Mutating a minibinder against a DUF192 domain-containing protein

The target is a DUF192 domain-containing protein from Patescibacteria bacterium.

Target sequence: MKKYLLSFLALSIIGLVGCSPRDVESIDEETLKGSGMDMISLVSPNNKIRKLAVEIADTPNERIQGLMFRKELKENQGMLFVFTQPQVLSFWMKNTLIPLDIIFFDANKEFVSAMTMQPCEADPCPSYKSERATVYALEVGEGFIERNGVARGWKLGN

Starting binder sequence: QYFDFGEVFRVIFGEKNPELFKFFKDELKGIKTEEEFIDFMKKNFHFVDDEVLEAMKKAMKKMAQ

This is the structural model for those sequences.
């Protein structure tokens, strides 16, 4: 992706500076400090690294809250759900106001399945299930899977 | 005998997400029993497991003091 250059010519320097290619790969650890988020990586089969700033949901209270009522999620941000036991995970989008992509990884941190999920404000809400036993679920903004080509062979990094 | 299940809910989730509490405030007022609160939690949240139920019991004990 081309980096944003010379906003000087195309516009008053202003609001469009943030319209660069969403600098997902330029996440700064210092910027994350104090934000309540951690840096994680996705690794392609060709060992290309994709970094994300995520909230970790690894306690019961965090997992049941998820991203409910969030009105926005930046392109390079998400939530990583962590479970202690491998299982077929089943997610819903009840009271989740923005569309999300979800990516499931097994205990070896290997890609299992991924899908796009739509907001749901009224029962019944559809379930979105992993195709087999998993321990990690990464929720990111809608379109992340397609934009990055996340598929079989990808891994959750350290 | 009469628990304020809005306070049980607040103790479980803390105050980090005030929109969560605001959204459920009126429904929580209508809850009269522990069984109704468990049903409310399972209806509205995924992954309501034994750890969540234990946090609820702990909150109720604290409020009884």
């Amino acid at each position: 992706m081309k980096k944003y250059l010379l906003s000087f010519l195309a516009l008053s320097i202003i609001g469009l500076v943030g319209c660069s290619p969403r600098d997902v790969e330029s996440i700064d650890e210092e910027t994350l400090k104090g934000s309540g988020m951690d840096m994680i990586s996705l690794v392609s089969p060709n060992n290309k690294i994709r970094k994300l700033a995520v909230e970790i949901a690894d306690t019961p209270n965090e997992r049941i809250q998820g991203l409910m009522f969030r009105k926005e999620l930046k392109e390079n941000q998400g939530m990583l759900f962590v479970f202690t036991q491998p299982q077929v995970l089943s997610f819903w989008m009840k009271n989740t106001l923005i569309p999300l992509d979800i990516i499931f990884f097994d205990a070896n941190k290997e890609f299992v399945s991924a899908m796009t999920m739509q907001p749901c404000e009224a029962d019944p809400c559809p379930s979105y299930k992993s195709e087999r036993a998993t321990v990690y679920a990464l929720e990111v903004g809608e379109g992340f899977i397609e934009r990055n080509g996340v598929a079989r062979g990808w891994k959750l990094g350290n | 005998q009469y628990f304020d299940f809005g306070e049980v809910f607040r103790v479980i989730f803390g105050e980090k997400n005030p929109e969560l509490f605001k959204f459920f405030k009126d429904e929580l007022k209508g809850i009269k029993t522990e069984e109704e609160f468990i049903d409310f939690m399972k209806k509205n949240f995924h992954f309501v497991d034994d750890e969540v139920l234990e946090a609820m019991k702990k909150a109720m004990k604290k409020m009884a003091q």

Every structure and every verdict on binding here comes from calculation, with no experimental measurement behind it.

Variant 1. F47V, in the binder loop between helices 3 and 4, is predicted to be helpful. The phenylalanine lies against target R63, F83 and F91, and the valine keeps these partners while also reaching target F81, which suggests that a compact side chain fits this aromatic patch better. Elsewhere, binder F13 and K16 meet target N61, and binder N44 gains a hydrogen bond to target K94. Binder F13 leaves target Q65, and the hydrogen bonds from binder K43 and H46 to target K94 and S90, respectively, disappear. The benefit may therefore involve a wider resettling. F47V enters the baseline.

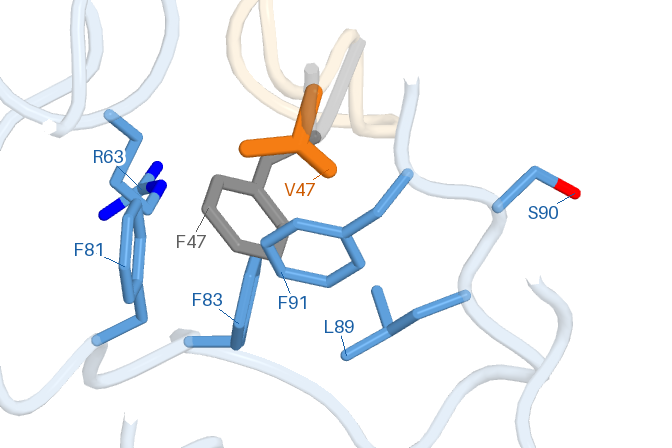
F47V with target R63, F81, F83 and F91, the old binder laid onto the new pose; in all close-ups the old side chain is gray, the new one orange and target residues blue. Only one of the repeated predictions is pictured each time, with dashes for its possible hydrogen bonds; some don't hold up in repeat predictions, and the text doesn't count them.

Variant 2. With N17I, in the loop after binder helix 1, the modelled interface deteriorates. The asparagine only grazes target N61 and Q65, and the isoleucine makes similarly faint contact with those residues and target I64. It may be giving up an amide that suits polar neighbors without gaining real hydrophobic burial. The baseline keeps N17.

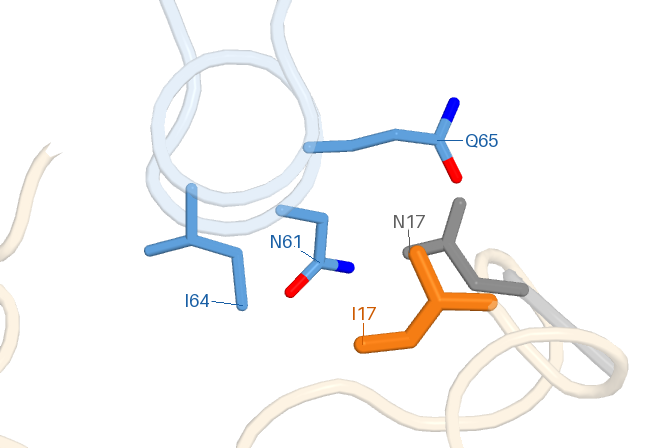
N17I beside target N61, I64 and Q65.

Variant 3. D50N, in binder helix 4, is predicted to be harmless but brings no gain. The backbone hydrogen bond to target Q87 persists, and the asparagine adds hydrogen bonding and packing with the same residue. The extra contact has no clear effect on the result, so the baseline is unchanged.

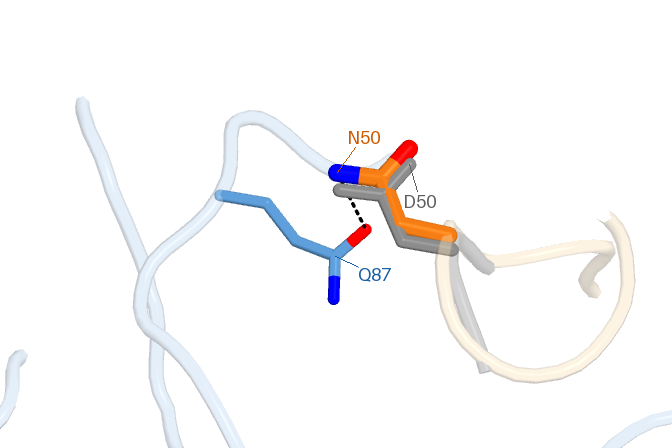
D50N next to target Q87.

Variant 4. The calculation favors I12L, in binder helix 1. Both isomers only brush target N61, so direct contact does not explain the difference. Nearby, binder N17 gains a hydrogen bond to target Q65, while binder K16 loses its contact with target N61. Moving the side-chain branch away from the backbone may suit the helix and adjust the loop that follows. I12L is carried forward, making the baseline I12L+F47V.

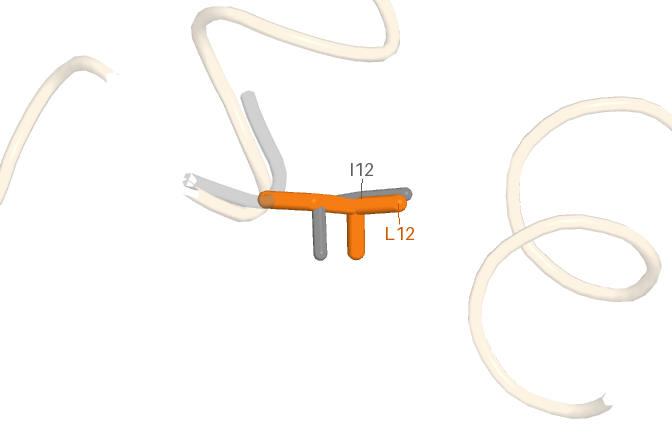
I12L, with no target residue near enough to be drawn.

Variant 5. L20V, in binder helix 2, is expected to hurt. The leucine rests on target F69, whereas the shorter valine touches target Q65 instead. The hydrogen bond between binder N17 and target Q65 also goes, and binder K16 returns to target N61. Leucine's reach to the aromatic ring probably matters, though the lost hydrogen bond may share the blame. L20 stays.

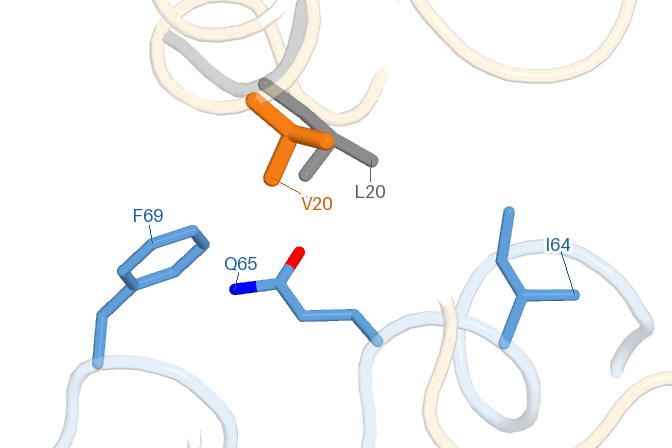
L20V among target I64, Q65 and F69.

Variant 6. F23Y, also in binder helix 2, is disfavored by the calculation. Either ring sits against target F69 and N95, and tyrosine adds a hydrogen bond to N95. The contacts alone do not account for the decline. One possibility is that taking the hydroxyl out of water costs more than the new bond returns. The mutation is dropped.

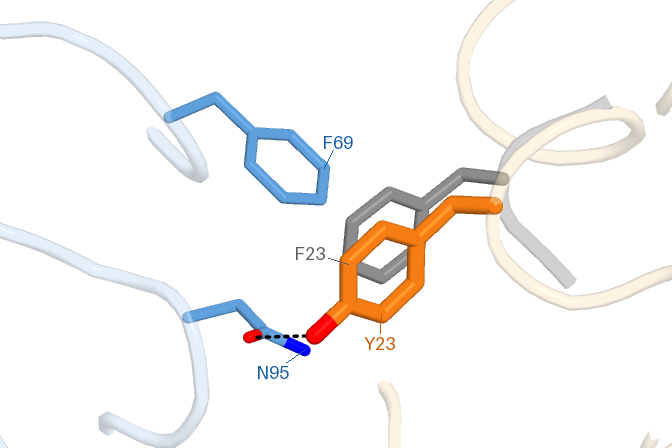
F23Y with target F69 and N95.

Variant 7. D49G, in the loop leading into binder helix 4, is predicted to be very harmful. The aspartate forms a salt bridge with target R63 and lies against target F83. With glycine, the calculation cannot place the binder reliably, so there are no new contacts to compare. Removing the side chain eliminates the charge pair and may also loosen the loop. The baseline retains D49.

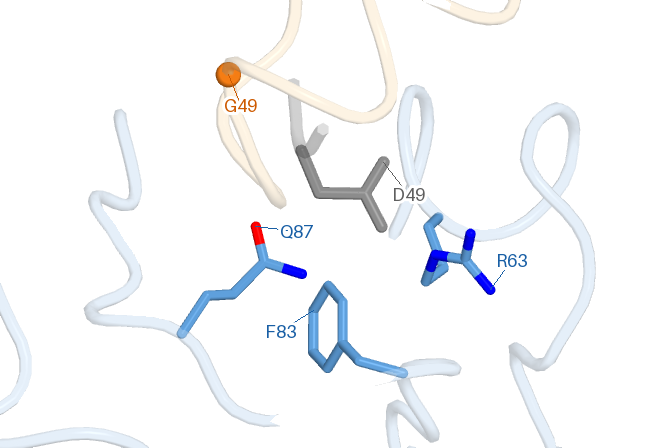
D49G laid onto the earlier design's pose, with target R63, F83 and Q87.

Variant 8. D50N, now on the baseline containing I12L, leaves the modelled interface about as good as before. The asparagine again preserves the backbone hydrogen bond to target Q87 and adds packing and hydrogen bonding there. The negative charge at binder position 50 appears dispensable, but removing it earns nothing, and the mutation is not kept.

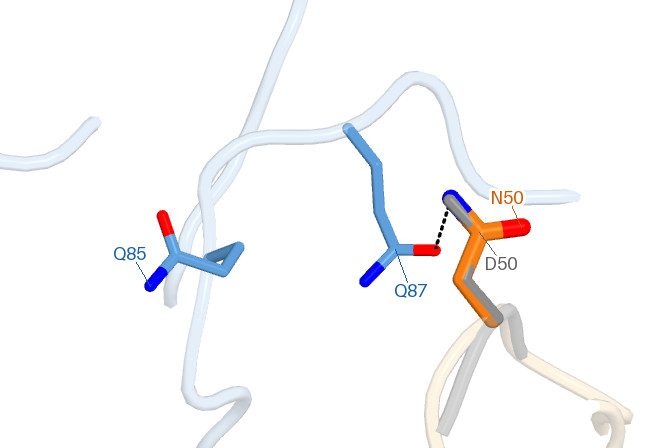
D50N alongside target Q85 and Q87.

Variant 9. With D49F in the binder loop, the modelled interface deteriorates sharply. The aspartate's salt bridge to target R63 and contact with target F83 give way to a complex with no trustworthy arrangement. A phenyl ring could in principle stack on either residue, yet bulk serves no better than glycine. Both replacements lack the carboxylate, a plausible common cause. D49 remains.

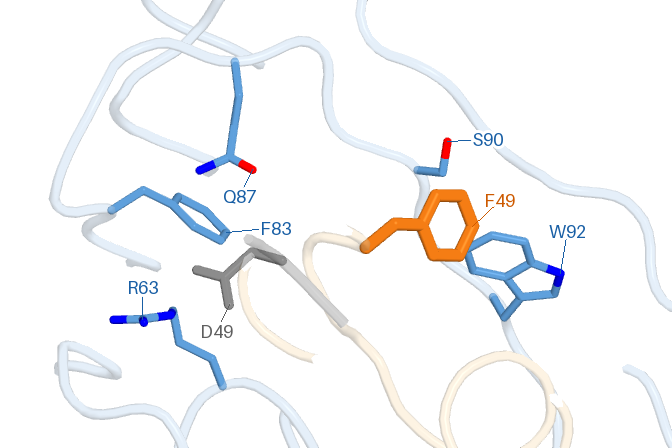
D49F laid onto the earlier design's pose, with target R63, F83, Q87, S90 and W92.

Variant 10. V52L, in binder helix 4, is predicted to be harmful. Valine and leucine both touch target P60 and I64, so the larger side chain finds no new partner. The unchanged contacts leave the cause open, although valine may already fill the available space. The baseline keeps V52.

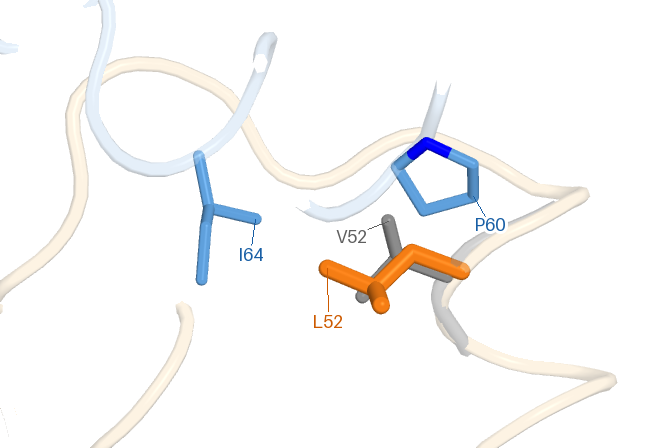
V52L beside target P60 and I64.

Variant 11. A55M, farther along binder helix 4, is expected to help. The alanine has no lasting contact with the target, while the methionine reaches target P60. A long, flexible, nonpolar side chain plausibly extends the hydrophobic contact that binder V52 makes one helical turn away. The baseline becomes I12L+F47V+A55M.

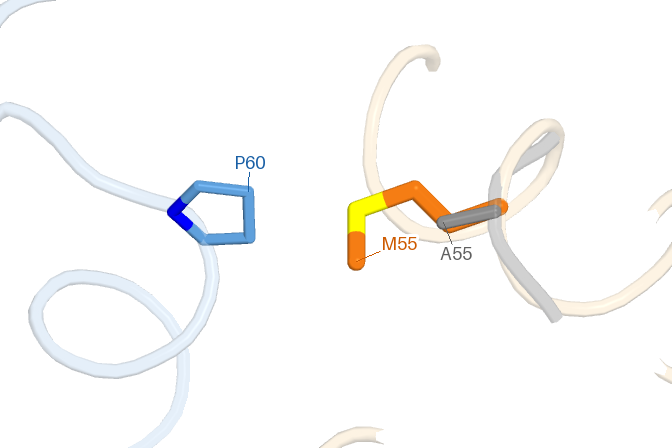
A55M with target P60.

Variant 12. The calculation strongly disfavors D49N in the binder loop. Where the aspartate pairs with target R63 and touches target F83, the asparagine variant yields no dependable placement on the target. Asparagine keeps nearly the same size and shape but lacks the charge. Taken with the glycine and phenylalanine results, this points to the salt bridge as the feature that matters. D49 is retained.

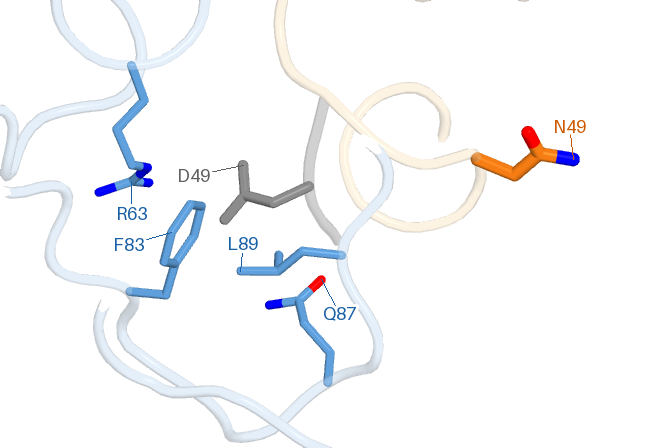
D49N laid onto the earlier design's pose, with target R63, F83, Q87 and L89.

Variant 13. D50L, in binder helix 4, is predicted to be neutral. In this baseline the aspartate both touches target Q87 and hydrogen-bonds to it through the backbone. Leucine does the same and also meets target Q85. A backbone interaction can survive very different side chains, which may explain the tolerance. The baseline does not change.

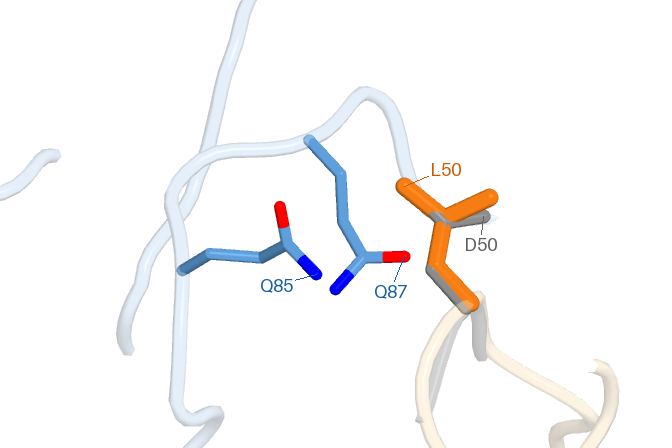
D50L near target Q85 and Q87.

Variant 14. D50N, this time with A55M present, is expected neither to help nor to hurt. The packing and backbone hydrogen bond at target Q87 remain, and the asparagine again forms an additional hydrogen bond to it. That bond may simply replace one that water would otherwise supply. D50 stays.

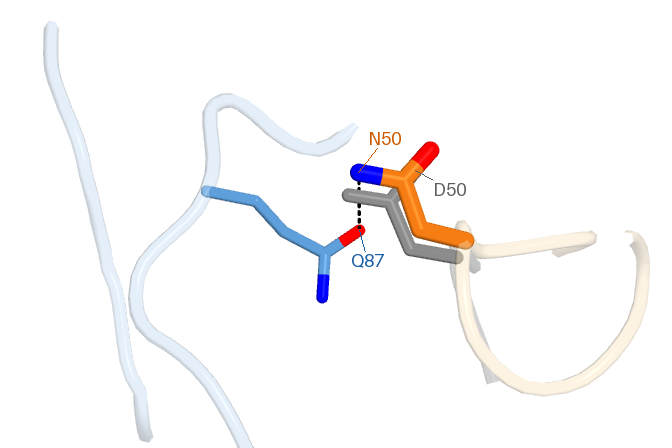
D50N with target Q87.

Variant 15. With F45M, in the loop after binder helix 3, the modelled interface improves. The phenylalanine contacts target I64 and M68, and the methionine keeps only I64. Elsewhere, binder F13 leaves target N61, while binder N17 settles against that residue and hydrogen-bonds to its backbone and side chain. Since local contact shrinks, the gain may come from a more pliable side chain letting the polar contacts around binder N17 form. F45M joins the baseline.

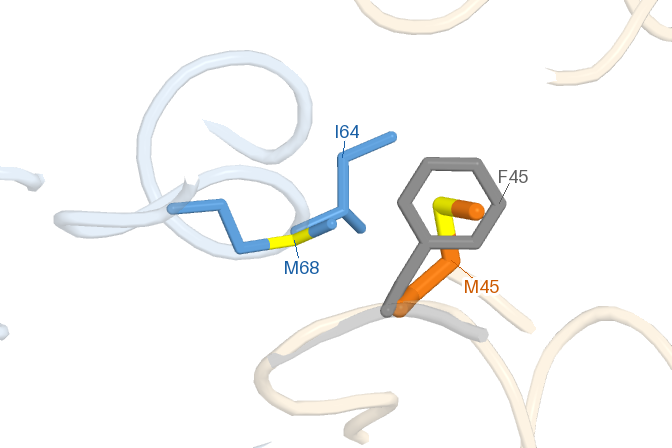
F45M next to target I64 and M68.

Variant 16. E19Q, in binder helix 2, makes no clear difference to the calculation. Glutamate and glutamine both lean on target F69, a contact that probably depends more on side-chain length than on charge. Hydrogen bonds to target N61 from the binder's L12 backbone and from its N17 are lost without an evident penalty. The mutation is not carried forward.

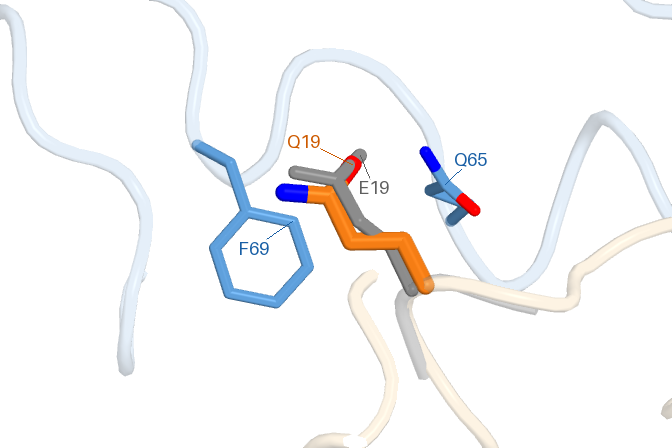
E19Q with target Q65 and F69.

Variant 17. M45N, in the loop after binder helix 3, is expected to hurt badly. Asparagine touches target I64 as methionine does, and the backbone hydrogen bond from binder L12 to target N61 disappears. E19Q loses that bond harmlessly, so it is unlikely to be the whole cause. More probably, a short polar amide is a poor partner for the nonpolar surface that both methionine and phenylalanine can cover. M45 stays.

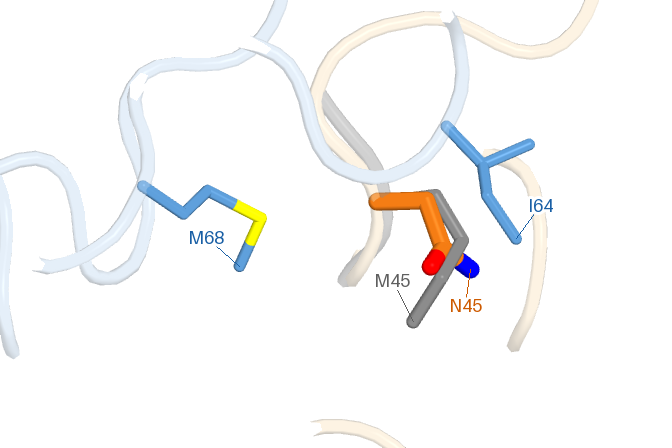
M45N beside target I64 and M68.

Variant 18. F21Y, in binder helix 2, is predicted to be harmless, with no benefit either. Neither ring makes sustained contact with the target, so the added hydroxyl presumably has little bearing on the interface. The baseline keeps F21.

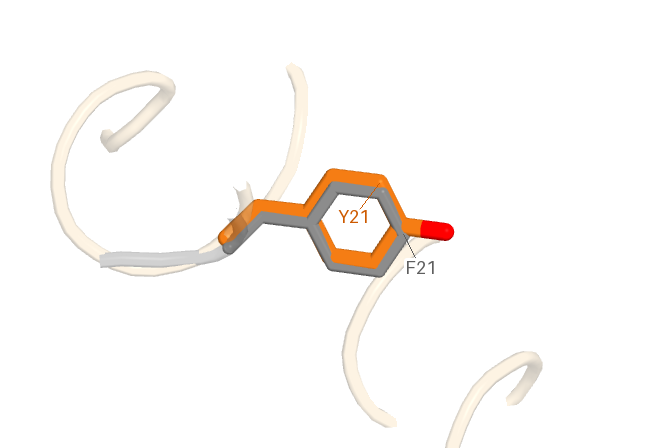
F21Y, with no target residue close enough to appear.

The best design overall is I12L+F45M+F47V+A55M. The calculation favors it over the starting binder by a large margin and models its interface with confidence.

Final binder sequence: QYFDFGEVFRVLFGEKNPELFKFFKDELKGIKTEEEFIDFMKKNMHVVDDEVLEMMKKAMKKMAQ

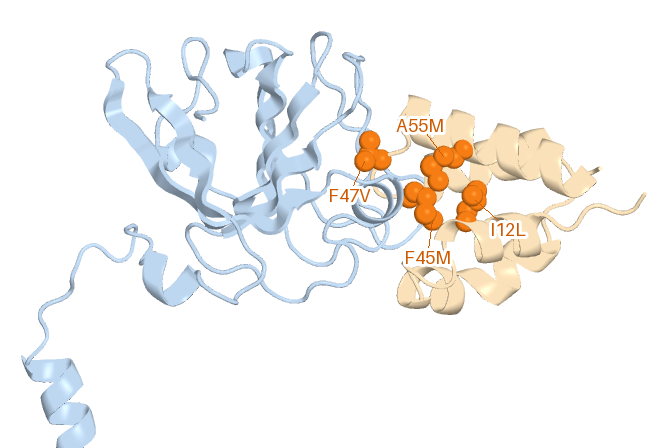
The whole final complex, with the target pale blue, the binder pale orange and the side chains changed by I12L+F45M+F47V+A55M as orange spheres.

Above all, the predictions favor a binder that offers target R63 a negative charge. Binder D49 supplies it, and glycine, phenylalanine and even asparagine are strongly disfavored there. Binder E51 also forms a salt bridge with target R63 and hydrogen-bonds to target T84. Binder H46 is extensively engaged, with main-chain hydrogen bonds to target I64 and W92, a hydrogen bond to target E139, and packing that includes target M68, F81 and F91. Neither E51 nor H46 is mutated, so their importance is inferred from the model's contacts alone.

On the target's nonpolar surfaces, the predictions favor hydrophobic side chains sized to each site. Valine is preferred to phenylalanine at binder position 47, against target F81, F83 and F91, and to leucine at position 52, against target P60 and I64. Longer reach is favored where binder M55 meets target P60 and binder L20 meets target F69. At binder position 45, over target I64, methionine is preferred to phenylalanine and greatly preferred to asparagine. Near the polar target residues N61 and Q65, the calculation favors keeping binder N17 and placing leucine at position 12, the latter probably for an indirect reason.

The changes to avoid, by these predictions, are removing the charge at binder position 49, putting asparagine at 45 or isoleucine at 17, shortening 20, enlarging 52 and adding a hydroxyl at 23. Binder positions 19, 21 and 50 tolerate the mutations tried. An added hydrogen bond does not by itself improve predicted binding, as F23Y and D50N both show.